Student: The target is a bacterial phosphoesterase with this sequence: MKSIGVLSDTHGYLDERIFDHFANCDEIWHAGDIGSVEIIGQLQAFKPTRIVYGNIDTPQVRALTHENLHFEVEGFRVWITHIGGAPPRYNPQVMPVLKSNTPDIFVCGHSHILRVIRDKALNNMLYINPGAAGREGFHKFRTLLRFNLHEGLISQMEAIELGKRGVVYND

The starting minibinder is: MDIEPVLSEDEPDSGNYNRIIIFNFDADGDTMTEYAPYRDKEGRYAVRKRVSDADDPDSVDEEILVFDTADDVQEFINQ

Modelled complex:
């Protein structure tokens, strides 16, 4: 069994409550627009991480991360990339790969819109956008996602709101 | 992993609350359950529960539940 914490679009702000919510996770996935090298270091010091970069990330951040991650975990084929679009209209550069080599789990960010859905047109692929964990953008609320993977099963899929986008908390 | 809900001092959507959203994958259909714990105007421990189909987020069945203690709210959300 693997417990996964997923976040995206931190944009240079890492809410410290993330460490409490992900304390029992085995690994952390970041779907891009990290915003600083410091956040990469904080996440890597905390748990094993899988990090892609996004469109706002500097060359320094990009050099420490990847544009795409493809991997297997608990029998699930996973693809993480920052700009994926959303069902039924995926990013045109992503859609051909989704059709020809469909993963079990596809994770993206960019839109700052929390969405978790099975795409029936793509063999019930699990589409995940964890929303934005940072305080910048058009989203109303900052969110995290966590779930368990065990022997072909996905369970305890939970999103947690950290608060409104524009409010600064002195953690 | 149990959830430790933070009760808002304000009603839901006021901006001082934390929602918890649970995604359920079931043979009968996928659903989304949202819990919004808060203190109501009378100081009671309340939870707004919303259930919708994962494929139709506008399909919402809503109820408000009231509890005697904050611990009862936590037990309800984590059951």
């Amino acid at each position: 069994m693997k417990s996964i914490g997923v976040l995206s679009d931190t944009h240079g702000y890492l809410d410290e409550r993330i460490f409490d919510h992900f304390a029992n996770c085995d690994e952390i996935w970041h779907a891009g627009d990290i915003g600083s090298v410091e956040i990469i270091g904080q996440l890597q010091a905390f748990k094993p991480t899988r990090i892609v970069y996004g469109n706002i990330d500097t060359p320094q951040v990009r050099a420490l991360t990847h544009e795409n991650l493809h991997f297997e975990v608990e029998g699930f084929r996973v693809w993480i990339t920052h700009i994926g679009g959303a069902p039924p209209r995926y990013n045109p550069q992503v859609m051909p790969v989704l059709k020809s080599n469909t993963p079990d789990i596809f994770v993206c960010g960019h839109s700052h819109i929390l969405r978790v859905i099975r795409d029936k047109a793509l063999n019930n692929m699990l589409y995940i956008n964890p929303g934005a964990a940072g305080r910048e953008g058009f989203h109303k609320f900052r969110t995290l996602l966590r779930f368990n993977l065990h022997e072909g099963l996905i369970s305890q899929m939970e999103a947690i709101e950290l608060g409104k986008r524009g409010v600064v908390y002195n953690d | 992993m149990d959830i430790e809900p933070v009760l808002s001092e304000d009603e839901p959507d006021s901006g001082n609350y934390n929602r918890i959203i649970i995604f359920n994958f079931d043979a009968d259909g996928d659903t989304m359950t949202e819990y919004a714990p808060y203190r109501d105007k009378e100081g009671r421990y309340a939870v707004r529960k919303r259930v919708s189909d994962a494929d139709d987020p506008d399909s919402v069945d809503e109820e408000i539940l009231v509890f005697d203690t904050a611990d009862d709210v936590q037990e309800f959300i984590n059951q």

How does it sit?

Tutor: Its first strand pairs with a target strand: binder R19, I21 and F23 make backbone hydrogen bonds to target E161, A159 and M157. Binder F23 and F25 pack against a largely hydrophobic patch, while R19 and D55 form salt bridges with target E161 and K120. All structures and binding changes here are predicted, not measured.

Student: The first trial changes Q to V at position 74, a binder helix site with no lasting target contact. What is the consequence for engagement?

Tutor: Probably no change. Valine makes no lasting contact either. The starting design stays as the template, our best so far.

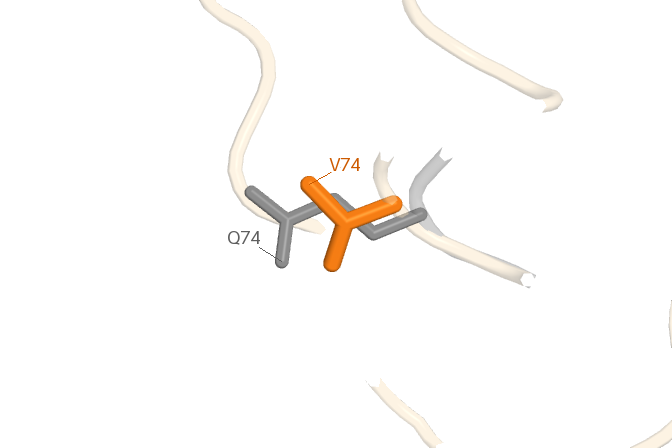
Q to V at position 74, with no target residue near enough to draw; close-ups show old side chains gray, new ones orange and target residues blue. The close-ups each come from a single predicted structure, whose polar contacts are dashed; only those that persist from model to model count as bonds in the text.

Student: Next is F to L at position 23, where the ring packs against target V116, L145, M157 and A159. Stronger or weaker?

Tutor: Much weaker, by prediction, with no reliable pose. Leucine may fit this patch poorly or support the pairing strand less well.

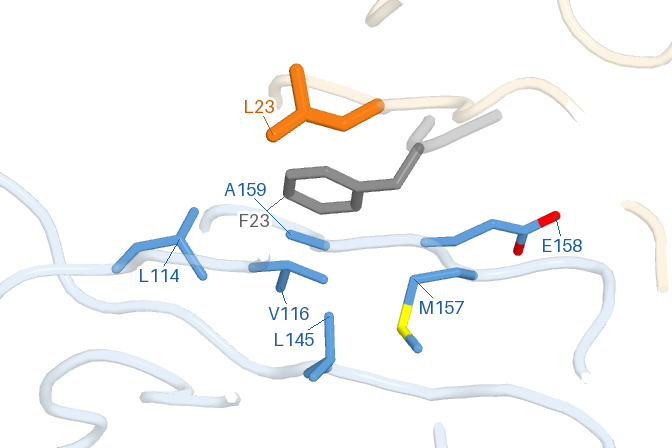
F to L at position 23, overlaid on the earlier pose, with target V116, L145, M157 and A159.

Student: Binder I22 only grazes target M157 and E158. True or false: I to V at position 22 strengthens binding.

Tutor: False; predicted binding is essentially unchanged. Valine grazes the same residues and, being beta-branched like isoleucine, probably suits the strand equally. The template stays.

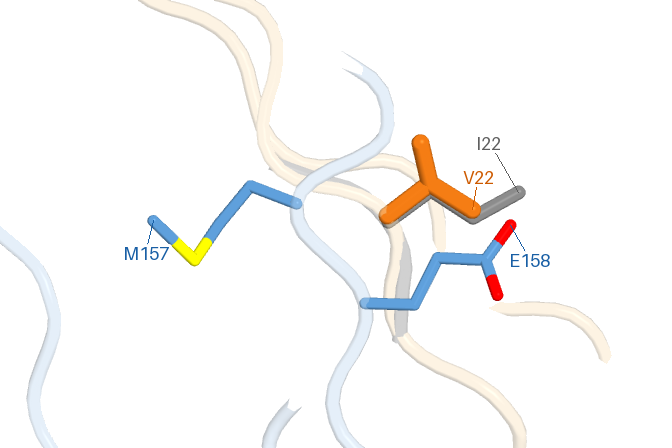
I to V at position 22, with target M157 and E158.

Student: Any benefit from E to Q at position 34, on the binder's second strand, without steady target contact?

Tutor: Yes, a predicted benefit, and this becomes the template. Q34 has no steady contact either, but the pose shifts. Binder N18 now packs against and hydrogen-bonds to target H21, and I20 meets target E158, while F25 leaves target L126 and M157. Removing the charge seems to act indirectly.

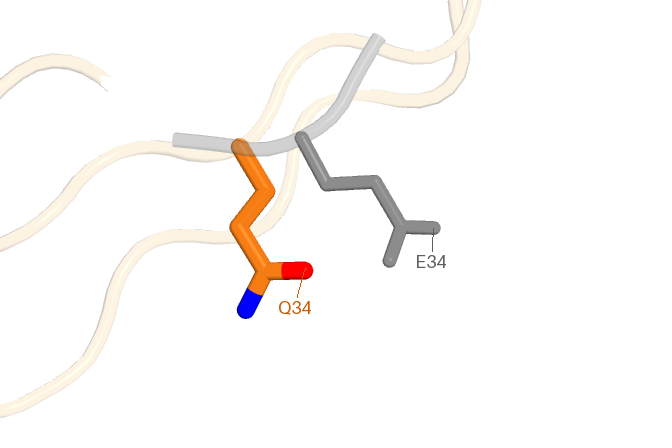
E to Q at position 34, with no target residue near enough to draw.

Student: Take L to V at position 7 with N to R at position 16, both in a binder loop. L7 has no steady contact, and N16 brushes target R17. What happens to engagement?

Tutor: Probably no change, so neither is kept. V7 stays off the target, and R16 only skims target Y169 and D171, apparently too lightly to matter.

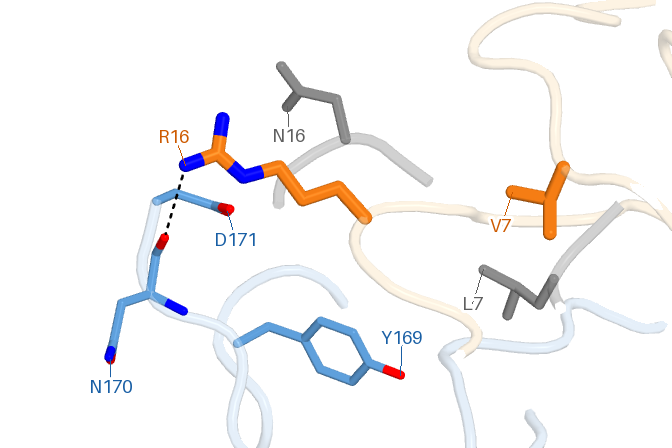
L to V at position 7 and N to R at position 16, with target Y169, N170 and D171.

Student: Now E to L at position 9 with I to P at position 21. Binder E9 grazes target K164; I21 bonds to the backbone of target A159 and packs on E161. Stronger or weaker?

Tutor: Far weaker in the prediction, and no dependable pose emerges. Proline lacks the backbone NH used in strand pairing, making it the likelier cause, though the mutations aren't separated.

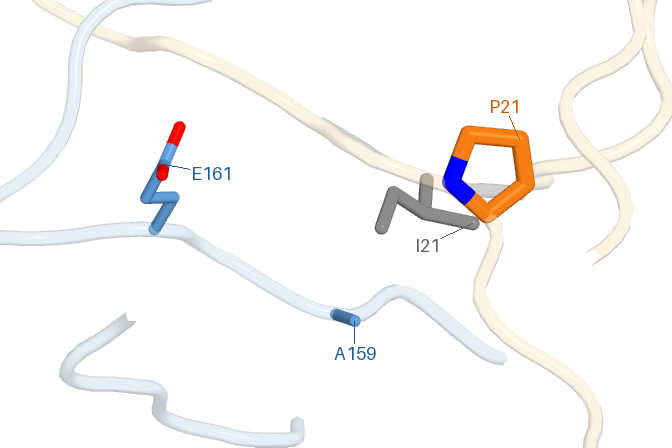
I to P at position 21, with target A159 and E161.

Student: True or false: L to F at position 7, that loop site without steady contact, strengthens binding.

Tutor: True, predicted binding improves, and F7 joins the template. It makes no steady contact itself, but binder P12 now packs against target F141 and K164, and D13 forms a salt bridge with K164. Binder R19 loses its packing and salt bridge with target E161. The ring may reposition the loop in a way valine doesn't.

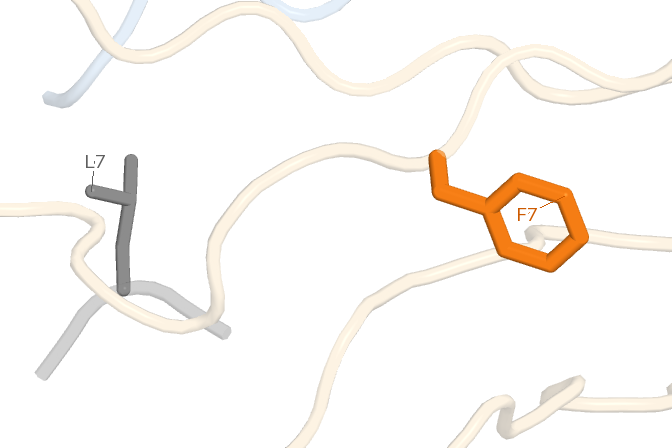
L to F at position 7, with no target residue near enough to draw.

Student: Binder N18 packs on target R17 and H21, hydrogen-bonding to the latter, and D58 forms a salt bridge with target R115. Any benefit from N to R at position 18 plus D to W at position 58?

Tutor: None; the pair is a large predicted liability. R18 still packs on H21 but loses the hydrogen bond and the R17 contact, and W58 hardly reaches R115. Binder D30 gains contact with target K120. Either lost polar interaction could explain the drop.

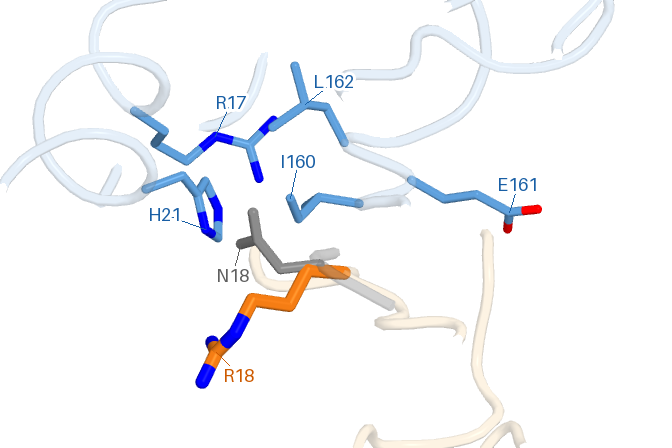
N to R at position 18, with target R17, H21 and E161.

Student: Consider N to Q at position 16 with I to H at position 21. Binder N16 brushes target R17 and Y169; I21 pairs with target A159 and packs on it and E161. What follows for engagement?

Tutor: Probably much weaker engagement. Q16 just grazes target F141, and binder H21 keeps the backbone bond but loses the packing. Binder P12 and D13 lose their contacts, while M1 and F25 gain ones with target Q156 and M157. Histidine may fit poorly, but the glutamine could share the blame.

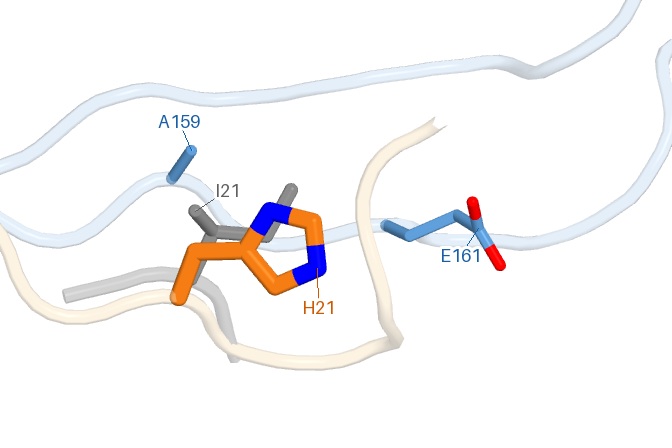
I to H at position 21, with target A159 and E161.

Student: Next come N to G at position 16 and F to I at position 23. Binder N16 still brushes target R17 and Y169; F23 packs on target V116, M157, E158 and A159. Stronger or weaker?

Tutor: Stronger, as modelled, and both enter the template. G16 lightly touches target E161 to G163 and Y169. I23 keeps the backbone bond and packing with M157 alone. Binder F25 regains target L126, while I20 leaves target I160. Isoleucine favors strands more than leucine does, which may matter, but leucine was tried in another template, and glycine could deserve the credit.

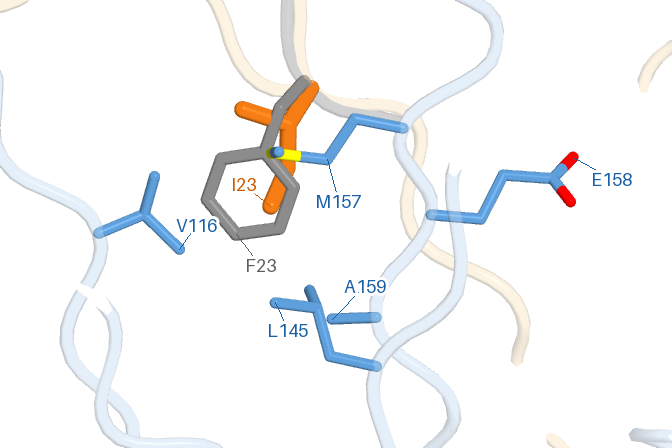
F to I at position 23, with target V116, L145, M157 and A159.

Student: True or false: I to A at position 22, where isoleucine skims target M157 and E158, strengthens binding.

Tutor: False; predicted binding gets far weaker, with no trustworthy pose. Since valine was tolerated, a branched side chain here probably supports the binder's own strand and fold.

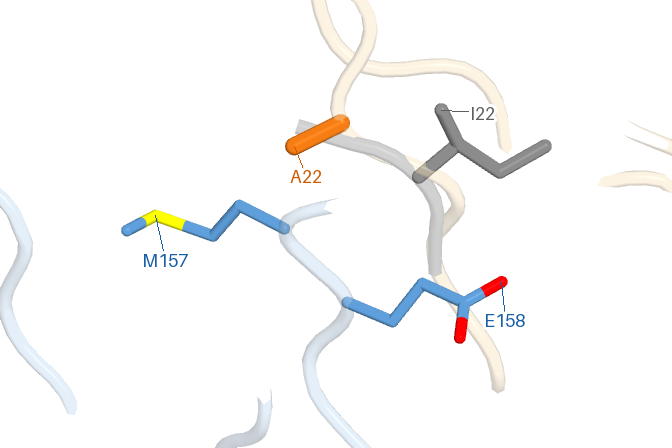
I to A at position 22, overlaid on the earlier pose, with target M157 and E158.

Student: Any benefit from V to I at position 6 with N to G at position 24? These binder sites, in the loop and first strand, have no steady target contact.

Tutor: None. The pair is a predicted liability. Neither new residue makes steady contact, and binder I20 regains target I160, so contacts don't explain it. Glycine might loosen the strand.

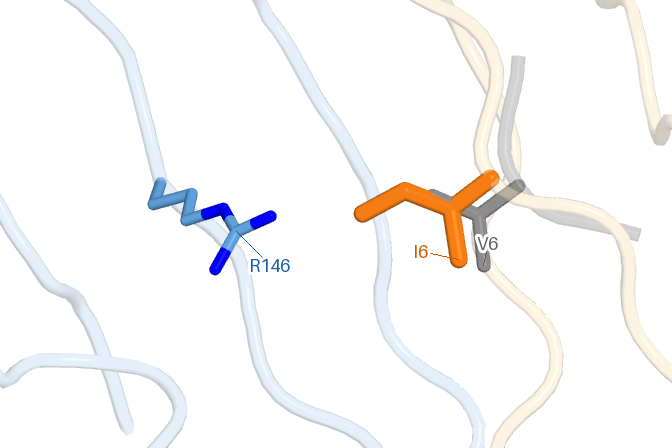
V to I at position 6, with target R146.

Student: Take G to P at position 16 with I to V at position 21. Binder G16 grazes target E161 to G163 and Y169; I21 pairs with target A159 and packs on E161. What is the consequence?

Tutor: Probably far weaker engagement, without a credible pose. Proline could constrain the loop, or valine could be too short to pack well; this trial can't distinguish them.

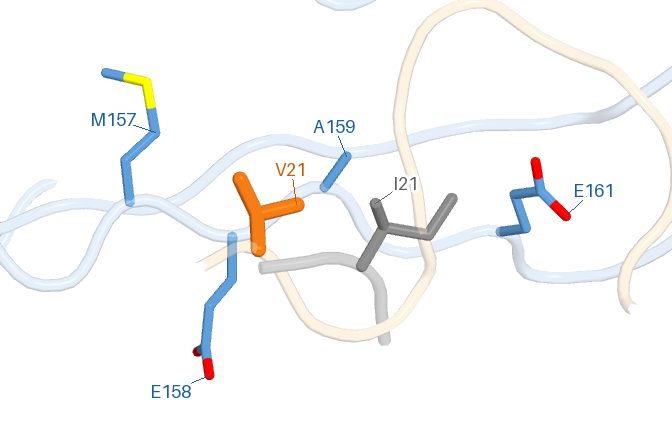
I to V at position 21, overlaid on the earlier pose, with target A159 and E161.

Student: And I to R at position 21 alone, from those same contacts with A159 and E161: stronger or weaker?

Tutor: Much weaker, the prediction says. Arginine keeps both contacts and adds a salt bridge to E161, but the pose shifts. Binder D30 loses its salt bridge with target K120, and A54 loses its backbone bond and packing with target R118. The local gain apparently costs more elsewhere.

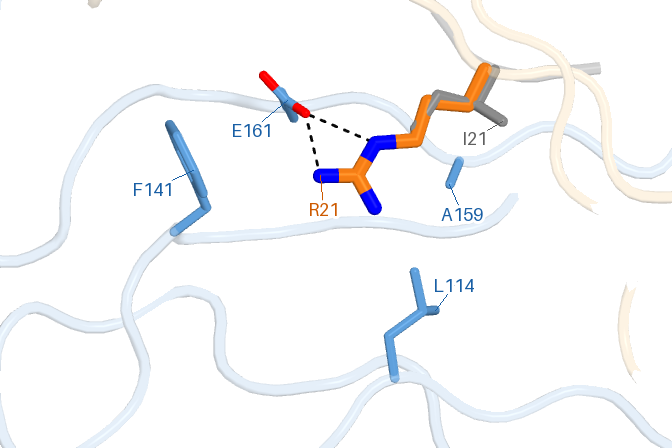
I to R at position 21, with target L114, F141, A159 and E161.

Student: True or false: G to I at position 16, where glycine lightly touches target E161 to G163 and Y169, strengthens binding.

Tutor: False; computed binding is about equal. Isoleucine packs against target V167 to no clear advantage, suggesting that glycine isn't essential. The template stays.

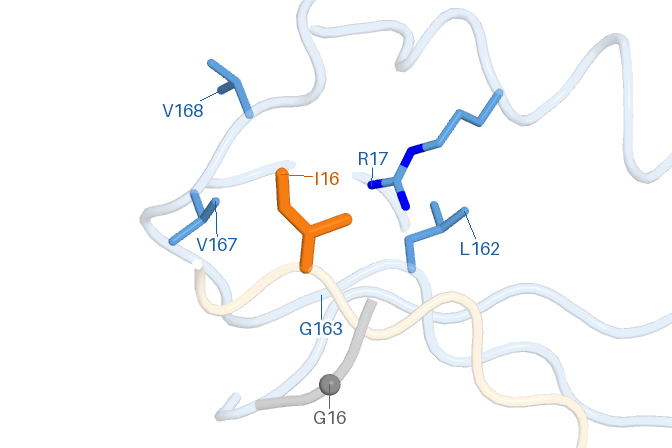
G to I at position 16, with target L162, G163 and V167.

Student: Which design is best overall?

Tutor: The one with L to F at position 7, N to G at 16, F to I at 23 and E to Q at 34. It has a confidently modelled interface and is predicted to bind far better than the start: MDIEPVFSEDEPDSGGYNRIIIINFDADGDTMTQYAPYRDKEGRYAVRKRVSDADDPDSVDEEILVFDTADDVQEFINQ

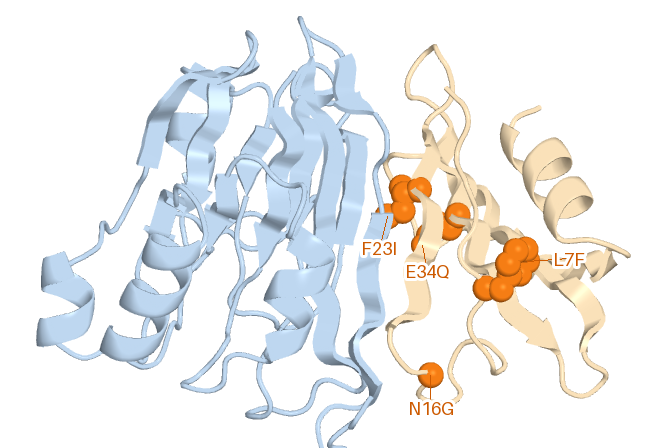
The final complex, with the target pale blue, the binder pale orange and changed side chains as orange spheres.

Student: So what does this target want from a binder?

Tutor: The predictions favor a well-supported strand, with binder positions 18, 19, 21 and 23 pairing along target E161, A159 and M157. They favor isoleucine at 21, a branched hydrophobic residue at 22, and isoleucine or phenylalanine at 23, with F25 covering target V116, R118 and L126.

Around that strand, the best model has binder N18 hydrogen-bonding to target R17 and H21, R19 forming a salt bridge with target E161, and A54 bonding to the backbone of target R118. Acidic binder residues at 30 and 58 meet target K120 and R115. Away from the contacts, F7 and Q34 are favored, and position 16 accepts several side chains.

The predictions argue against arginine at 21, alanine at 22 and leucine at 23. Proline or glycine within the pairing strand, other replacements at 21, proline at 16 and changes to N18 or D58 also look risky, though each appeared only alongside another mutation.